Minibinder mutations at a surface of a Solanum Gag-pol polyprotein

The binder covered a patch where the target's helices meet neighboring loops, a mix of aromatic and aliphatic side chains, polar groups and exposed backbone. The target was a Gag-pol polyprotein from Solanum, possibly a single domain of it, and the binder was a helical miniprotein of 63 residues. All structures and binding outcomes here were computed, and none was measured in an experiment.

Target sequence: MVAPMNPNVGTVAVRVRDFTRMNPHKFYGSKIEEDPQEFIDEVYKILVIMGVTLVEKAELAAYQLKWVAQIWFNQWKEARPEEAGPIEWERFKSAFLIDFSL

Starting binder: SKTHREEFRKVDKFINKLEDNKDFSKKELKEIEKELKKLIKSATNPIAKKIFKELLEEAKSLQ

Modelled complex:
């Protein structure tokens, strides 16, 4: 097997598949037992291992948001100004922890 | 904050209420709308407030 010449070449679906296979926790946003910081820490660790970009880190982390947290992400994304640029890890992390940390 | 976290718990409550039951009485719908209006007025998190507004419109559409 020949290794890819450019390891960043791939589809969103391939990255989602690889990320999902590492079995990261999901975050629902309404459950008492959920710890937002633990979610962020676990997901970041996996994303670093995968070697994806800061924008891809935010996209993949958002994939693990379900129900209320998924709705929260869609609404937060829509509320951003047009000139804000792409969502990258630090902006996602900051907004998420602001809204879900105790 | 605890306040923001509790607002998202209430979002979950009303999402489940509106999705689980399609046969609301007029009285039930008026009560749901009243509660959502109160939450819209009191909510501190702008995203939670926006979601409550969308839920209110959904409740009105069930009439």
């Amino acid at each position: 097997m020949v290794a890819p010449m450019n390891p960043n070449v791939g589809t969103v679906a391939v990255r989602v598949r690889d990320f999902t296979r590492m079995n990261p926790h999901k975050f629902y946003g309404s459950k008492i037992e959920e710890d937002p910081q633990e979610f962020i820490d676990e997901v970041y660790k996996i994303l670093v291992i995968m070697g994806v970009t800061l924008v891809e880190k935010a996209e993949l982390a958002a994939y693990q948001l379900k129900w209320v947290a998924q709705i929260w992400f869609n609404q937060w994304k829509e509320a951003r100004p047009e000139e804000a640029g792409p969502i990258e890890w630090e902006r996602f992390k900051s907004a998420f922890l602001i809204d879900f940390s105790l | 904050s605890k306040t923001h976290r509790e607002e998202f718990r209430k979002v979950d409550k009303f999402i489940n209420k509106l999705e689980d039951n399609k046969d609301f009485s007029k009285k039930e719908l008026k009560e749901i709308e009243k509660e959502l209006k109160k939450l819209i007025k009191s909510a501190t998190n702008p995203i939670a407030k926006k979601i409550f507004k969308e839920l209110l419109e959904e409740a009105k559409s069930l009439q």

The binder faced the target with its first and third helices and the loop leading into the third. Each variant was made from and compared with the parent sequence, meaning the best design up to that point. Mutations always refer to the binder.

Arg5Lys + Ile47Leu changed both contacting helices. Arg5 had hydrogen-bonded to the backbone of target Lys31, Glu34 and Phe100 and rested against Phe100 and Leu102, while Ile47 lay on target Trp72 and Trp76. Predicted binding was weaker, and no reliable pose emerged. Lysine may have been unable to reproduce arginine's spread of hydrogen bonds, though either mutation could have been responsible.

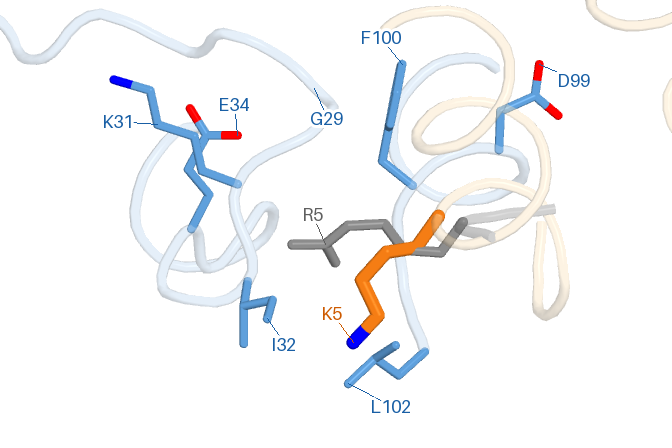
Arg5Lys overlaid on the parent pose near target Lys31, Glu34 and Phe100, with the old side chain gray, the new one orange and target residues blue. These views use one predicted model apiece and draw its polar contacts as dashes; the text follows the consensus of the predictions, so the two can differ.

Glu19Pro replaced a first-helix residue that only grazed target Trp67. The result was a predicted loss, with the binder's placement uncertain. Proline lacks the amide hydrogen that a helix uses for bonding, so it probably disturbed the binder's own structure.

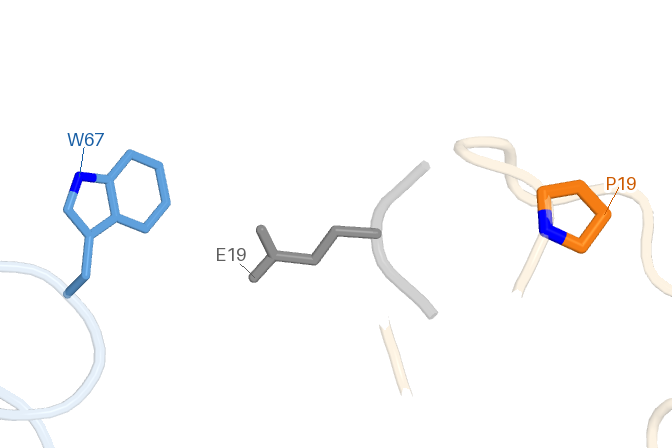
Glu19Pro overlaid on the parent pose beside target Trp67.

Phe8Leu altered the first-helix residue nestled among target Val68, Trp72, Asp99 and Phe100. The modelled interaction got weaker and gave no dependable pose. Leucine is hydrophobic too, but it likely filled this partly aromatic pocket less well than a broad, flat ring.

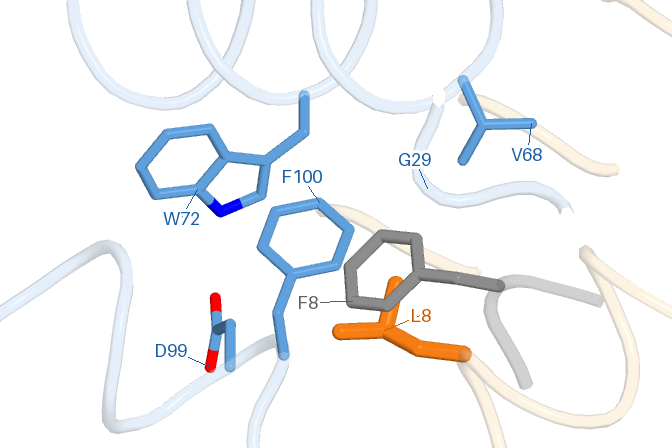
Phe8Leu among target Val68, Trp72, Asp99 and Phe100.

Phe8Val put a shorter, branched side chain in place of the same ring. Predicted binding weakened, again without a well-defined complex. Valine presumably left much of the pocket empty, and it is also less suited to helices.

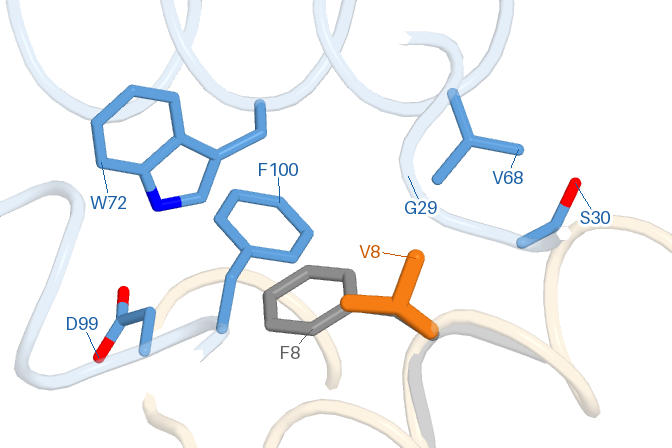
Phe8Val overlaid on the parent pose near target Val68, Trp72 and Phe100.

Ser1Arg + Arg5Tyr changed the N-terminal serine, whose backbone bonded to that of target Ser101, along with the arginine that reached the target's loop backbone. This pair brought a predicted loss and no trustworthy pose. Tyrosine cannot donate hydrogen bonds in several directions as arginine does, a plausible cause, although the effect of Ser1Arg was not separated.

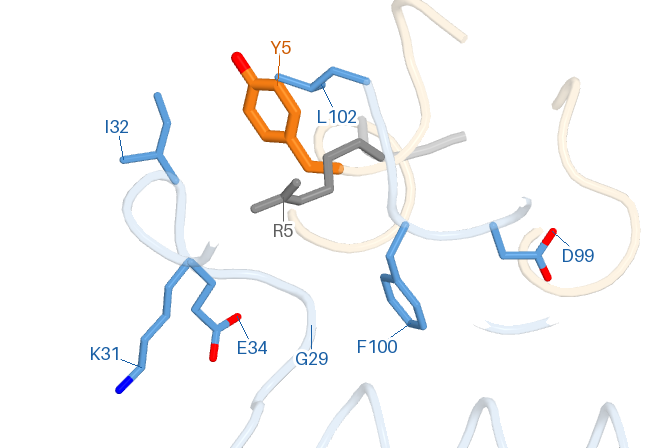
Arg5Tyr near target Lys31, Glu34, Phe100 and Leu102.

Glu54Lys reversed the charge of a third-helix residue that hydrogen-bonded to target Gln75. Predicted binding became stronger, and the variant became the parent sequence. Lys54 lay against Gln75 without the hydrogen bond, so the direct contacts did not explain the gain. A positive charge may have been more comfortable near target Glu78.

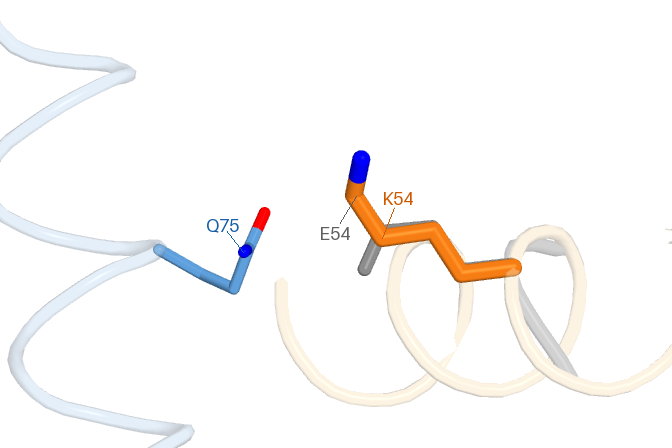
Glu54Lys beside target Gln75.

Asn45Leu replaced the loop residue just before the third helix, which hydrogen-bonded to target Asp99. A large predicted loss followed, and the binder could not be placed with confidence. Leucine offers a carboxylate no side-chain partner. Small polar residues also often cap the start of a helix, a role that may have been lost as well.

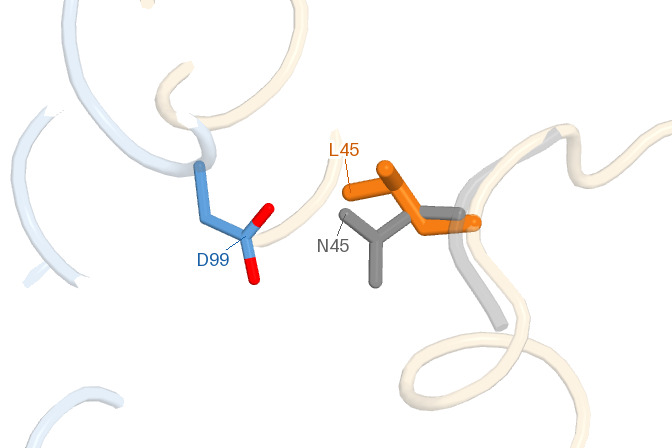
Asn45Leu overlaid on the parent pose beside target Asp99.

Lys2Arg exchanged one positive side chain for another where the first helix brushed target Ser101 and Leu102. Predicted binding was essentially unchanged, and the parent sequence was kept. Arginine made the same glancing contact, as might be expected at an exposed edge.

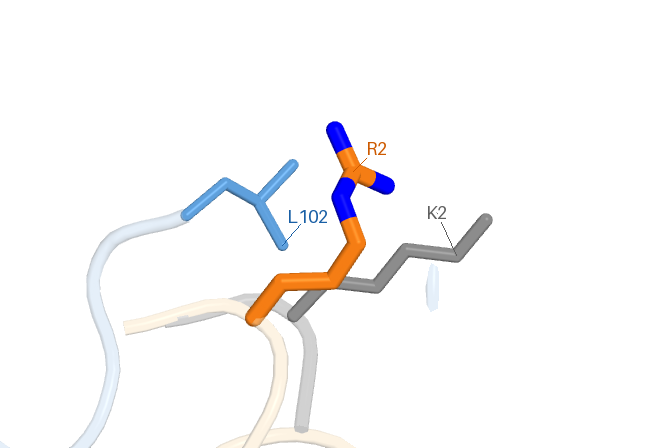
Lys2Arg beside target Leu102.

Asp12Tyr enlarged a first-helix residue that sat against target Ser30 and Val68 and, in this parent, hydrogen-bonded to Trp67. The modelled interaction got much weaker, with no credible pose. The ring was probably too bulky for the space and a poor substitute for aspartate as a hydrogen-bond acceptor.

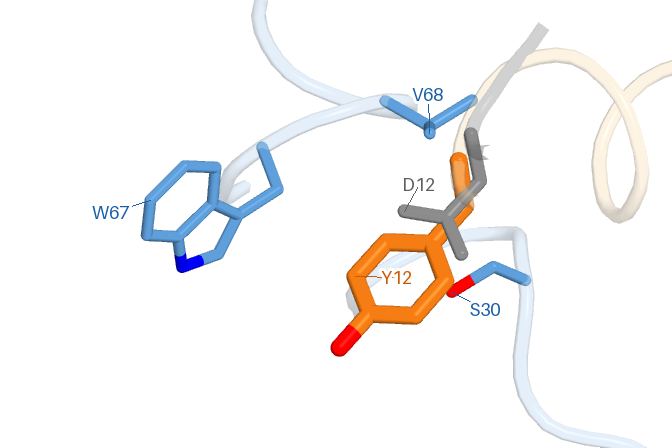
Asp12Tyr near target Ser30, Trp67 and Val68.

Ile15Met changed a residue about one helical turn further along, which leaned on target Trp67. It produced a large predicted gain and was carried forward. Met15 kept Trp67 and also reached target Val68 and Ile71, although binder Lys50 and Ile51 lost their packing against target Gln75. The longer, unbranched side chain apparently stretched across a hydrophobic patch that isoleucine had only begun to cover.

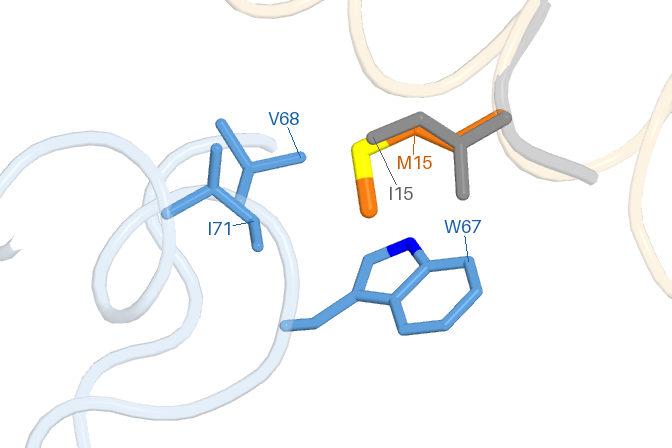
Ile15Met with target Trp67, Val68 and Ile71.

Arg9Ile + Glu58Gln replaced a first-helix arginine lying on target Ser30 and a glutamate with no lasting target contact. Predicted binding was stronger, and both mutations entered the parent sequence. Ile9 settled against target Lys31, while Gln58 stayed clear of the target. Binder Ser1 gained a backbone bond to target Ile98, Lys2 met Leu102 and His4 bonded to Asp99, whereas Lys54 left Gln75. The first helix may have seated better, but neither mutation was tested alone.

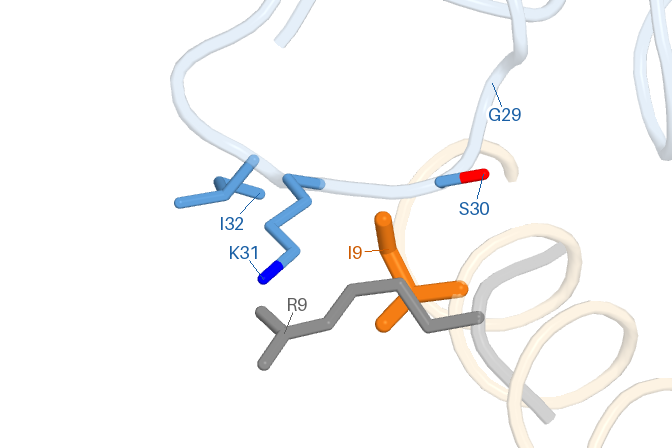
Arg9Ile beside target Ser30, Lys31 and Ile32.

Glu6Met + Ile47Thr + Lys50Ala changed three positions. Glu6 had no persistent target contact, Ile47 lay on target Trp72, Gln75 and Trp76, and Lys50 skimmed Gln75 and Ala79. Together they gave a predicted gain and were retained. Met6 lightly touched target Ile32, Thr47 kept isoleucine's partners, and Ala50 packed against Gln75. Binder Ile51 regained Gln75 and Lys54 hydrogen-bonded to it, while His4 lost its bond to target Asp99. Smaller side chains may have let the third helix sit closer, though no single mutation could be credited.

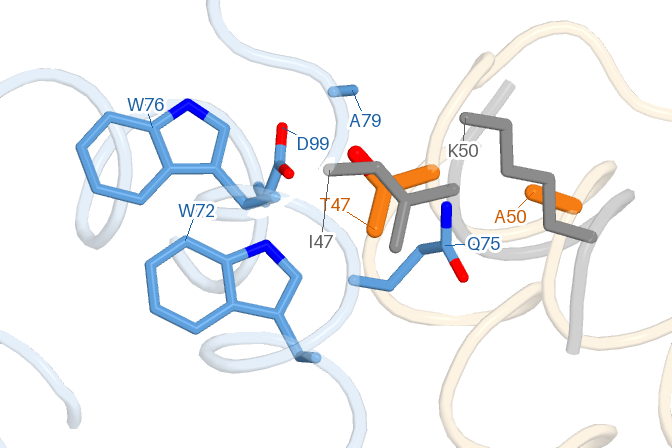
Ile47Thr and Lys50Ala near target Trp72, Gln75 and Trp76.

Lys2Ile + Asn45Ser altered the residues that rested on target Leu102 and hydrogen-bonded to target Asp99, respectively. The modelled interaction stayed about level, so neither was adopted. Both contacts survived, and binder His4 recovered its bond to Asp99. Unlike leucine, serine could evidently supply the small polar group at position 45.

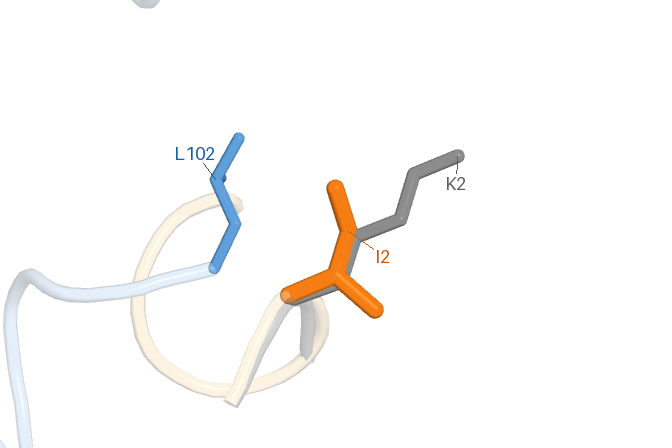
Lys2Ile beside target Leu102.

His4Leu + Phe8Leu replaced the histidine lying against target Asp99 and revisited the ring in the pocket. Predicted binding was weaker. The pose shifted, and Leu4 still touched Asp99, but Leu8 kept only Val68 and Phe100, losing Trp72 and Asp99. Binder Arg5 gave up packing on target Ile32 and a backbone bond to Asp99, and new contacts by Ser1, Met6 and Ile9 did not compensate. An underfilled pocket would fit the earlier Phe8 variants, though His4Leu may have contributed.

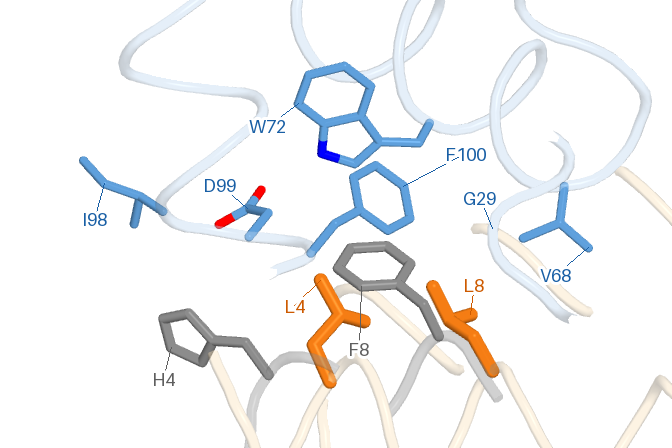
His4Leu and Phe8Leu near target Val68, Trp72, Asp99 and Phe100.

Glu19Asp shortened a side chain that by then rested on target Trp67. There was no appreciable change in predicted binding, and the parent sequence stood. Aspartate kept the contact, suggesting that the earlier loss with proline came from the backbone more than from side-chain length.

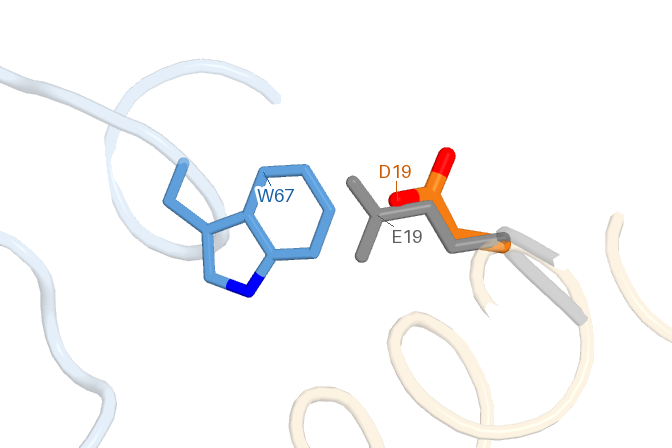
Glu19Asp beside target Trp67.

Met15Leu changed the residue spanning target Trp67, Val68 and Ile71. Predicted binding was far weaker. Leu15 reached only Trp67, as isoleucine had. Binder Phe8 also lost target Trp72 and Arg5 loosened from Ile32 and Asp99, despite new contacts from Ile9 to Ile32 and Ile51 to Val68. Reach and flexibility seemed to matter here more than hydrophobicity alone.

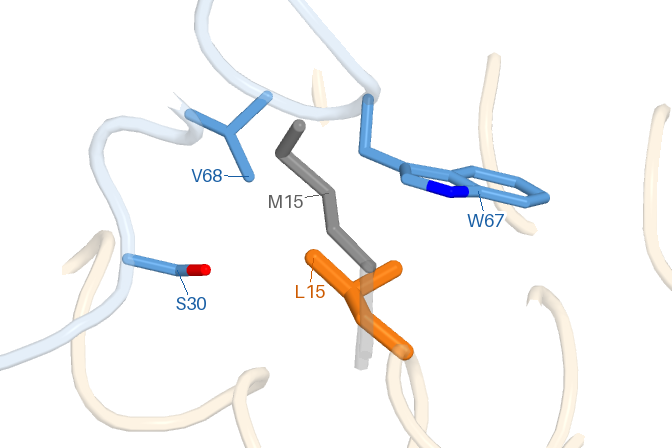
Met15Leu near target Ser30, Trp67 and Val68, with the parent binder overlaid on the variant's pose.

Arg5Glu reversed the charge of the residue that, in this parent, bonded to the backbone of target Lys31, Ile32, Glu34, Asp99 and Phe100. The predicted loss was large, and no convincing pose remained. Glutamate's side chain cannot donate hydrogen bonds to backbone carbonyls and was probably repelled by nearby acidic residues. This single mutation supported the idea that losing Arg5 had also hurt the lysine and tyrosine variants.

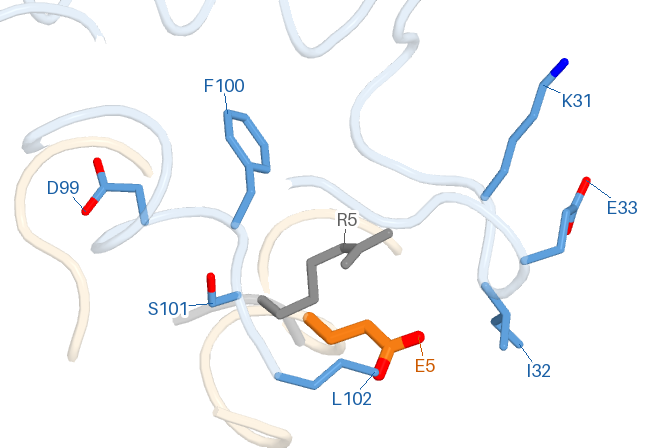
Arg5Glu near target Lys31, Ile32, Asp99 and Phe100.

The best design overall carried Glu6Met + Arg9Ile + Ile15Met + Ile47Thr + Lys50Ala + Glu54Lys + Glu58Gln. Its predicted binding was far stronger than that of the starting binder, and its interface was modelled with confidence, including a salt bridge from binder Lys54 to target Glu78.

Final binder: SKTHRMEFIKVDKFMNKLEDNKDFSKKELKEIEKELKKLIKSATNPTAKAIFKKLLEQAKSLQ

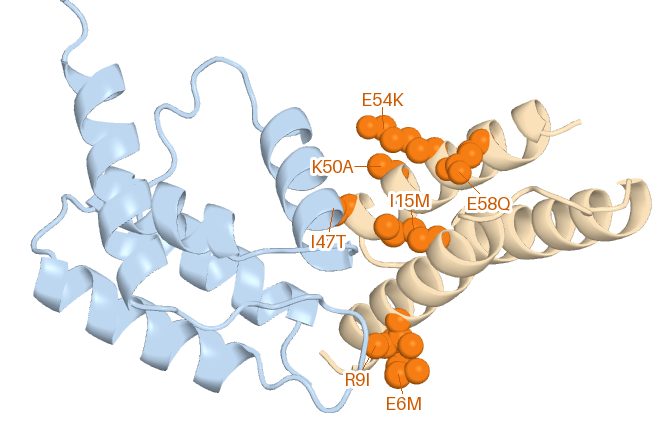
The whole final complex, with the target pale blue, the binder pale orange and side chains that differ from the start as orange spheres.

Against this target, the predictions favored a first helix with arginine at position 5 bonding to the target's loop backbone, phenylalanine at 8 filling the pocket by target Val68, Trp72 and Phe100, and methionine at 15 spanning target Trp67, Val68 and Ile71. They also favored a small acceptor such as aspartate at 12, facing target Ser30 and Trp67, and asparagine or serine at 45, facing target Asp99.

On the third helix, they favored lysine at 54 near target Gln75 and Glu78. Compact residues at 47 and 50, like isoleucine at 9, were supported only in combination with other mutations. Position 2 appeared tolerant, and 19 accepted either acidic residue. The changes to avoid, by these predictions, were replacing Arg5, shrinking Phe8, a bulky ring at 12, branched side chains at 15, proline at 19 and a hydrophobic residue such as leucine at 45.